# Fitting a nanobody to 4-coumarate:CoA ligase

How do you grip a surface where leucines lie beside histidines, charged side chains and exposed backbone? Burying the greasy parts is favorable, but polar groups stripped of water need new partners. This is the problem posed by our site on Streptomyces 4-coumarate:CoA ligase.

The target sequence: MAGRTPTNIRGIVPADLEALLLGHHAIADAAVIGVPDPDGNEVPKAFVVRQRGAHLTEDEVIAYVASQVAPYKKVRRVEFLDSVPRAATGKILRRELRARERSSTPR

The starting nanobody: QVQLQESGGGSVQPGGSLTLSCAASGYSFRILAFGWFRQAPGKENEGVAAINSIGGLATYADSVKGRFTISRDNAKDTVYLRMNSLKPEDTAIYYCASYYVDRSTSSSRRYWGQGTQVTVSS

Folding the sequences together gives this model.
Amino acid sequence: MAGRTPTNIRGIVPADLEALLLGHHAIADAAVIGVPDPDGNEVPKAFVVRQRGAHLTEDEVIAYVASQVAPYKKVRRVEFLDSVPRAATGKILRRELRARERSSTPR
Amino acid sequence: QVQLQESGGGSVQPGGSLTLSCAASGYSFRILAFGWFRQAPGKENEGVAAINSIGGLATYADSVKGRFTISRDNAKDTVYLRMNSLKPEDTAIYYCASYYVDRSTSSSRRYWGQGTQVTVSS
């Protein structure tokens, strides 16, 4: 089964969306993974850490990305976190984010 | 490693203008996103303005919209913050930051300058 180490979401490199997100004044950290939409397609979901004291909504993040990418690269879902799980090397621990997705949809 | 050097800070009266500069080196300037942050005594660090690497779109904190402009000059490897209509509440240490996401390791890093003081005294 594909998707064990998804570095691409339908041809999208998550790092490119992460770089775009980090160029926003109100975003302190970001990570992107693929998640299924209702049609079973894999779409980007962003996990965003707000800059301390900043106001930033899901709709604002989605609009910021949408204005700068082709439609298929749009971030479709956003979740705000206190921190992005990273190894000591700075590598995003995407397995922990995927586990979070499973927890948010309890049995 | 990215090195950032701020300059252009100083003291001005309310309503005055300053332009801060941030010279970047040690990495390819064009692929970096940049931000300006400020910290006033006793306050949290605040993201003030940022400019991404893709289309060069700028975003601003509400407290500075219409007064501050961030820009980048890829030929000089320099980011600017033009500050107009300065107010006493803009008094802070201003820091330049750059943002790099490593496509090969999926890690991201933020690099900081040393800061430059801006003082707006009534």

All structures and binding effects here are computed, and would need confirming by experiment. Numbering is sequential along each chain, without an antibody scheme. Each candidate makes substitutions in the best binder so far, the baseline, and is compared with it.

## 1. S108Y

Binder S108, in the CDR3 loop, hydrogen-bonds to target R86. What do you predict S108Y does to target engagement?

Probably nothing much, so the baseline stays. Tyrosine gives up the hydrogen bond and rests against target L22, perhaps an even trade.

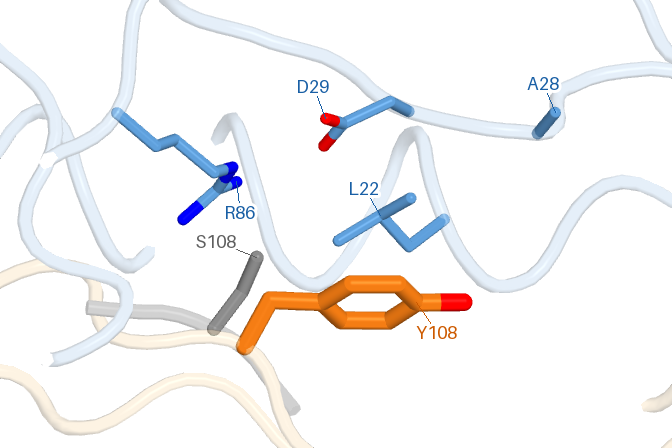
S108Y near target L22 and R86, with the old side chain gray, the new one orange and target residues blue. Throughout, dashed lines are the polar contacts of just the one model drawn; the text follows the consensus of the predictions, so the two can differ.

## 2. A50N and T105Q

Binder A50, in CDR2, lies against target H24 and H25, while T105 in CDR3 grazes target K91. Do A50N and T105Q disrupt association?

Yes, severely, in the prediction. No reliable bound arrangement emerges, so we have no new contacts to read. Asparagine may crowd the histidines, but we cannot separate the two substitutions.

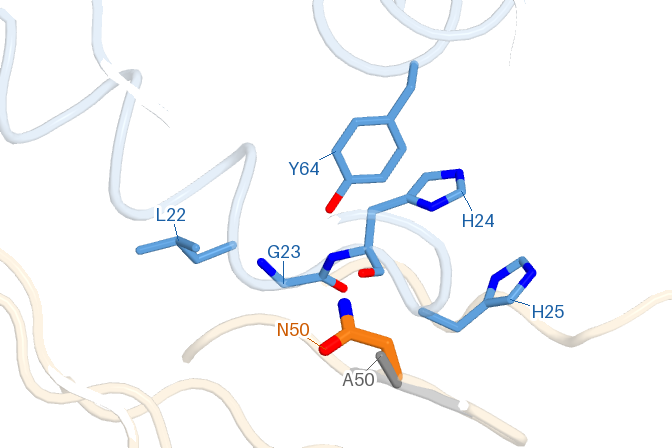
A50N laid onto the baseline pose, near target H24 and H25.

## 3. T59K

Binder T59, in CDR2, nestles against target H24, H25 and Y64, hydrogen-bonding to both the side chain and backbone of H25. Can you tell me whether T59K should keep, gain or lose binding?

It is likely to lose a great deal. The candidate cannot be placed with confidence; presumably long, charged lysine cannot reproduce the close fit of threonine's hydroxyl.

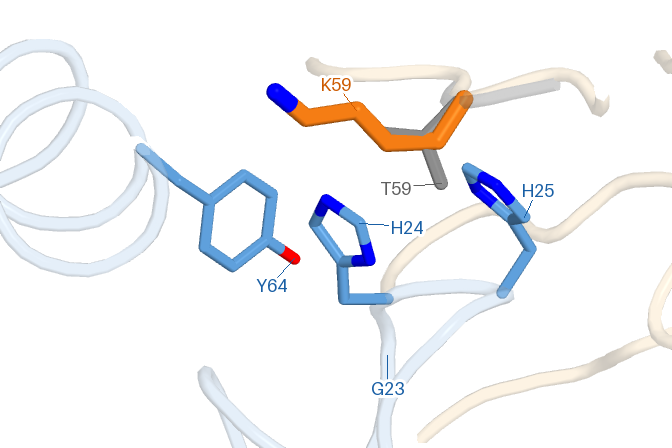
T59K laid onto the baseline pose, near target H24, H25 and Y64.

## 4. R110E

Binder R110, in CDR3, hydrogen-bonds to the backbone of target A28. Would you expect R110E to destabilize the complex?

Yes, it is likely much destabilized, and its geometry becomes uncertain. Glutamate cannot donate a hydrogen bond to a backbone carbonyl, and nearby target D29 may repel it.

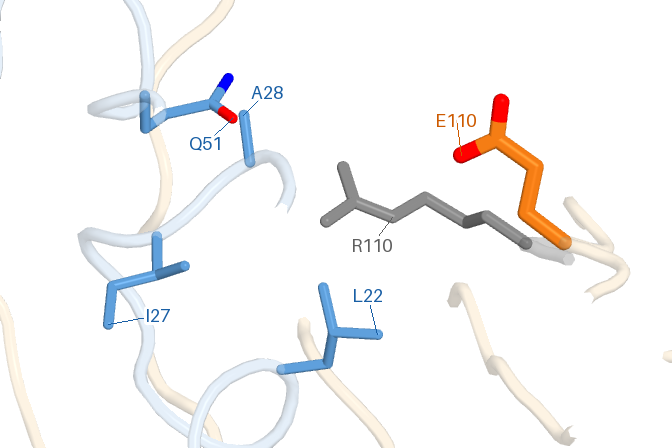
R110E laid onto the baseline pose, near target I27 and A28.

## 5. T59V and S106A

Binder T59 bonds to target H25, and S106 in CDR3 bonds to target R94. What follows for engagement from T59V with S106A?

Probably far weaker engagement, with no dependable pose. Valine keeps roughly threonine's shape, which suggests that lost hydrogen bonding matters, though either missing hydroxyl could be responsible.

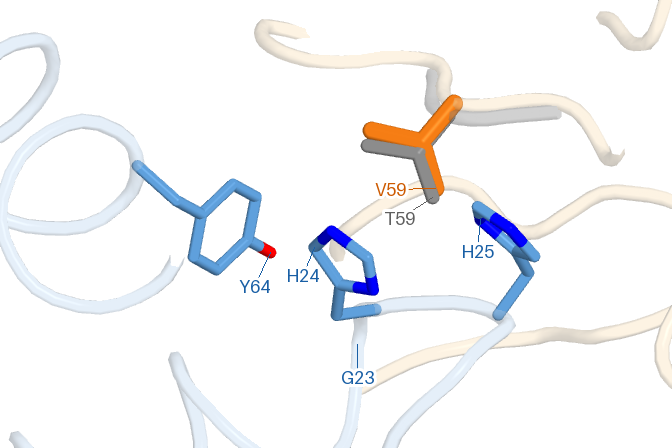
T59V laid onto the baseline pose, near target H24, H25 and Y64.

## 6. T59R

Consider binder T59 again, seated against target H24, H25 and Y64. Does T59R disrupt association?

Yes, predicted association suffers badly, and no trustworthy arrangement appears. Arginine can donate hydrogen bonds, but at a much longer reach. Taken together, the replacements suggest that this position needs both compactness and a hydroxyl.

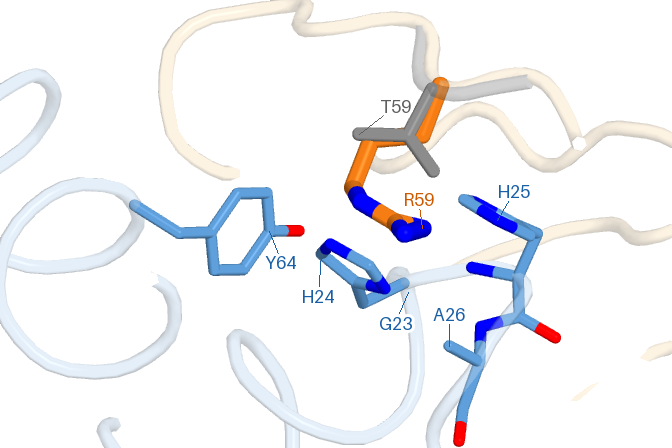
T59R laid onto the baseline pose, near target H24, H25 and Y64.

## 7. A50G and L57G

In the binder's CDR2, A50 touches target H24 and H25, and L57 leans on target Y64 and Q68. Should a candidate with A50G and L57G keep, gain or lose binding?

It is likely to gain binding, and becomes the baseline. G50 only skims target G23 and H25, and G57 skims target Q68. However, binder I51 gains a backbone-to-backbone hydrogen bond with target G23, while binder R103 loses contact with target V13. Trimming side chains may let the backbone settle closer, though neither glycine can be credited alone.

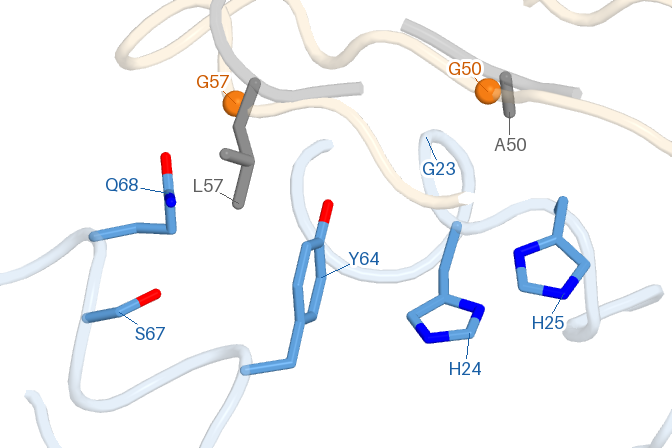
A50G and L57G near target G23, H24, H25, Y64 and Q68.

## 8. I54N and Y99L

Binder I54 in CDR2 meets target L20, and Y99 in CDR3 meets target L22. Would you expect I54N with Y99L to destabilize the complex?

Yes, it is likely destabilized. L99 still contacts L22, but N54 leaves L20 and merely brushes target Q68. The lost hydrophobic contact is a plausible cause, although it is not tested separately.

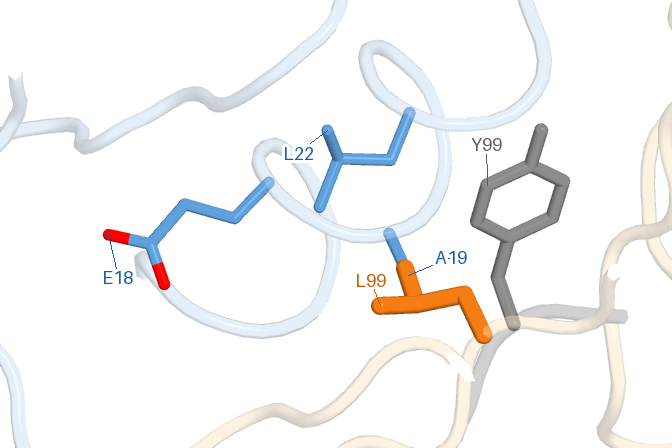
Y99L near target E18, A19 and L22.

## 9. Y99K and S107T

Binder Y99 rests on target L22, and S107, also in CDR3, on target G90. What is your prediction for engagement with Y99K and S107T?

Probably no real change, so neither is kept. K99 retains L22 and hydrogen-bonds to the backbone of target I27 and A28, while T107 touches target G90 and K91. The cost of taking lysine out of water may cancel the added contacts.

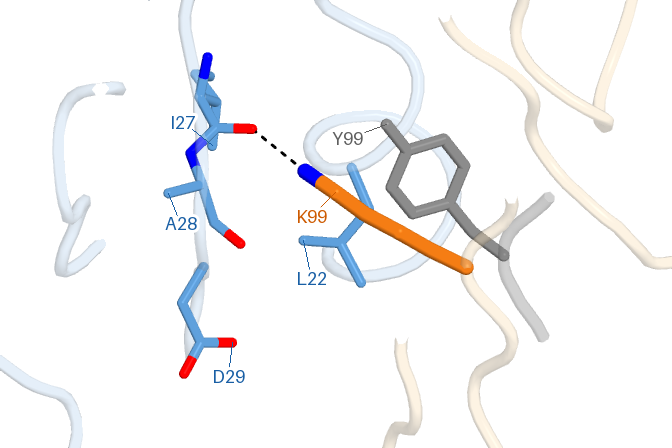
Y99K near target L22, I27 and A28.

## 10. S107R and S108R

Binder S107 touches target G90, and S108 hydrogen-bonds to target R86. Do S107R and S108R disrupt association?

No, association is predicted to improve, and both enter the baseline. R107 lies along target T89 and G90, bonding to the T89 backbone. R108 contacts target L22, bonds to the backbone of target A28 and forms a salt bridge with target D29. Binder R103 also regains target V13. Together these gains apparently outweigh placing R108 beside the like charge of target R86.

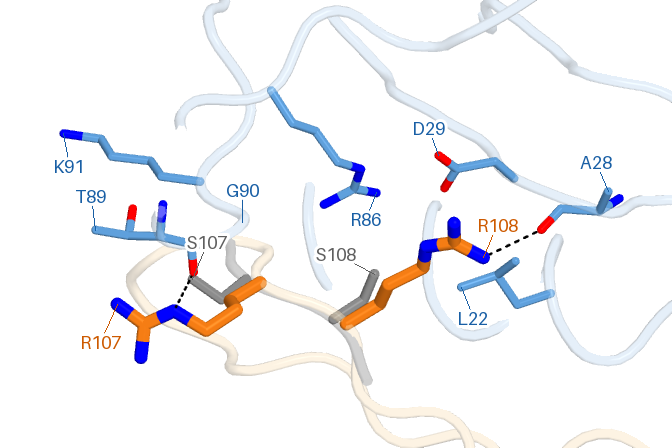
S107R and S108R near target A28, D29, R86, T89 and G90.

## 11. Y99V

In this baseline, binder Y99 makes only glancing contact with target L22. Who can say whether Y99V should keep, gain or lose binding?

It is likely to gain, and we carry it forward. Valine sits properly against L22. A compact hydrophobic group may fit better now that binder R108 also reaches that leucine.

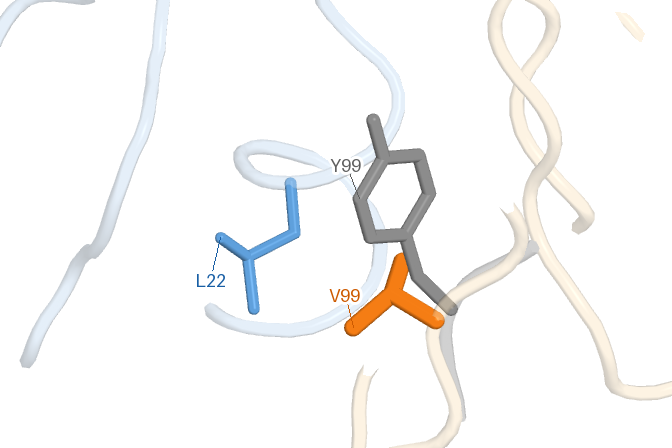
Y99V beside target L22.

## 12. R110K

Binder R110 still bonds to the backbone of target A28. Would you expect R110K to destabilize the complex?

No, stability likely stays about the same, and the baseline keeps arginine. Lysine makes the same backbone bond. Recalling glutamate, we can infer that a positively charged donor is what matters here.

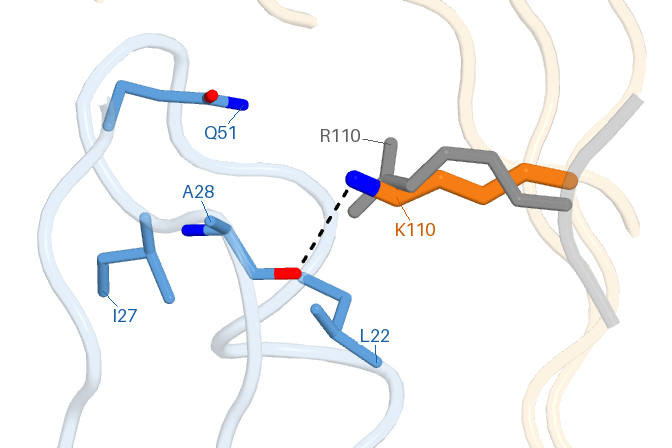
R110K near target I27 and A28.

## 13. V101M and T105L

In CDR3, binder V101 sits on target A15 and A19, while T105 scarcely reaches target K91 and I92. How would engagement respond to V101M with T105L?

It probably weakens. M101 contacts target E18 and A19, and L105 only grazes K91. Binder R103 picks up target A15, but binder S106 loses a hydrogen bond to E18. The longer methionine may disturb the loop, though leucine could contribute.

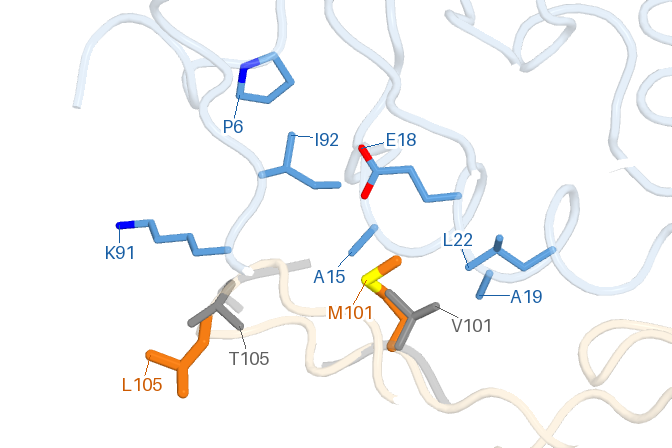
V101M and T105L near target A15, E18, A19 and K91.

## 14. R103Y and R107Q

In CDR3, binder R103 touches target V13 and forms a salt bridge with target D16; R107 lies against target T89 and G90. Do R103Y and R107Q disrupt association?

Yes, modelled association is weaker. Y103 contacts target A15 and hydrogen-bonds to D16, while Q107 keeps arginine's neighbors and bonds to the T89 backbone. Losing the salt bridge is a reasonable suspect, but both positive charges go at once.

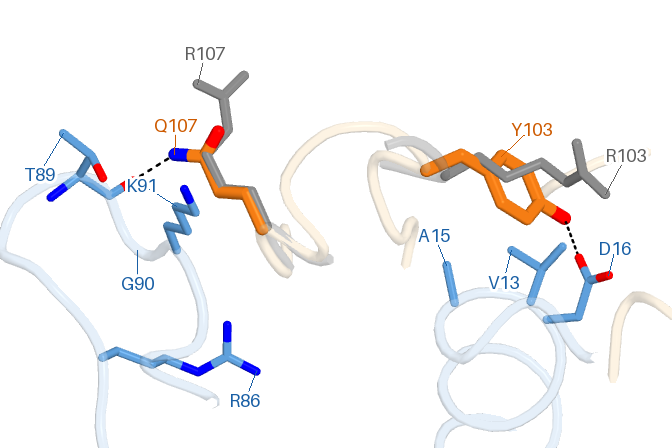
R103Y and R107Q near target V13, D16, T89 and G90.

## 15. G56T and V99H

Binder G56, in CDR2, lightly touches target Q68, and V99 sits against target L22. Would you tell me whether G56T with V99H should keep, gain or lose binding?

It is likely to lose binding. T56 and H99 keep the same partners, so their own contacts explain little. Binder I54 does come away from target L20, hinting that CDR2 has shifted.

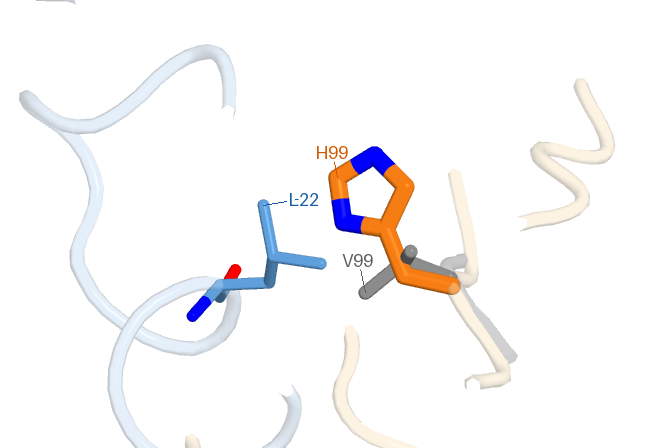
V99H beside target L22.

## 16. A33N and G50Y

Binder A33, in CDR1, skims target A19, L22 and G23, and G50 skims target G23 and H25. Would you expect A33N with G50Y to destabilize the complex?

Yes, likely by a wide margin. N33 just brushes A19 and G23, while Y50 presses on G23 and H25. Binder I51 and R110 lose their bonds to the target backbone, and framework F37 loses target Q51. The ring may wedge the proteins apart, although A33N could share the blame.

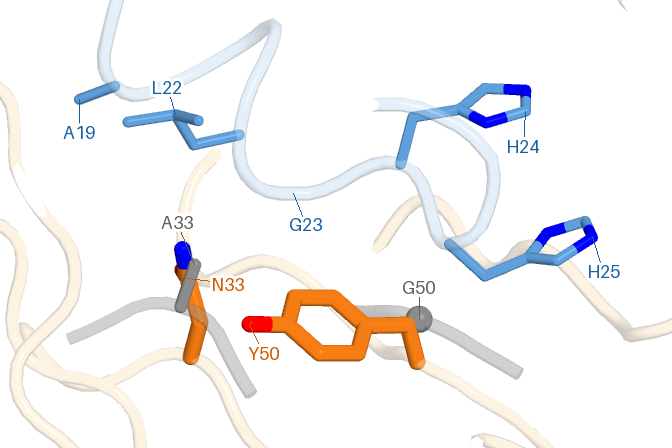
A33N and G50Y near target A19, G23 and H25.

## 17. N52D

Binder N52, in CDR2, contacts target L20 and hydrogen-bonds to target Y64 and Q68. What consequence do you predict N52D has for engagement?

Probably much weaker engagement. Aspartate keeps L20 but loses the hydrogen bonds. Although similar in shape, it lacks the amide donor and brings a charge that may be costly to bury.

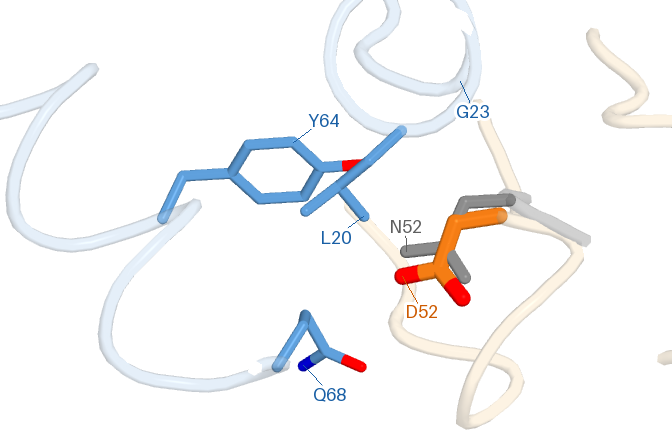
N52D near target L20, Y64 and Q68.

## What does this target want?

The best design carries A50G, L57G, Y99V, S107R and S108R, and is predicted to bind far better than the start, with a confidently modelled interface.

Its sequence: QVQLQESGGGSVQPGGSLTLSCAASGYSFRILAFGWFRQAPGKENEGVAGINSIGGGATYADSVKGRFTISRDNAKDTVYLRMNSLKPEDTAIYYCASVYVDRSTSRRRRYWGQGTQVTVSS

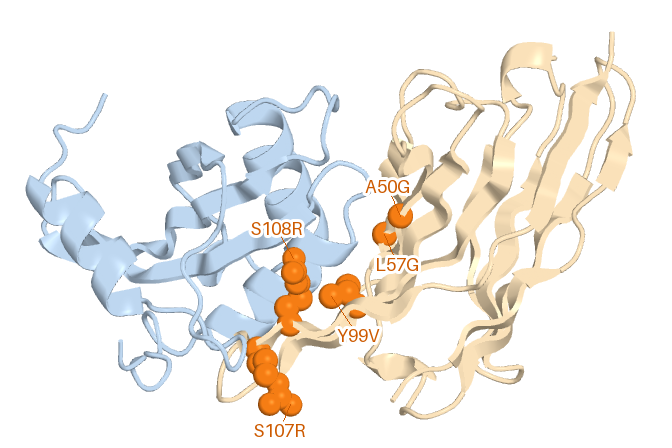
The final complex, with the target pale blue, the binder pale orange and side chains that differ from the start as orange spheres.

In CDR2, the predictions favor a close approach with small, neutral polar groups: threonine at 59 for target H25, and asparagine at 52 for target Y64 and Q68. They favor glycines at 50 and 57 as a pair, with binder I51 bonding to the backbone of target G23, and probably hydrophobic I54 against target L20.

In CDR3, they favor compact hydrophobic residues at 99 and 101 against the target helix, and arginine or lysine at 110 for the backbone of target A28. The preferred design also has arginines at 103 and 108 facing target D16 and D29, arginine at 107 along target T89 and G90, and serine at 106 bonding to target E18 and R94.

The predictions argue against negative charge at binder positions 52 and 110, replacing T59, and probably added bulk at 50 or 101. Extra contacts alone do not ensure better predicted binding, so check what each substitution displaces elsewhere.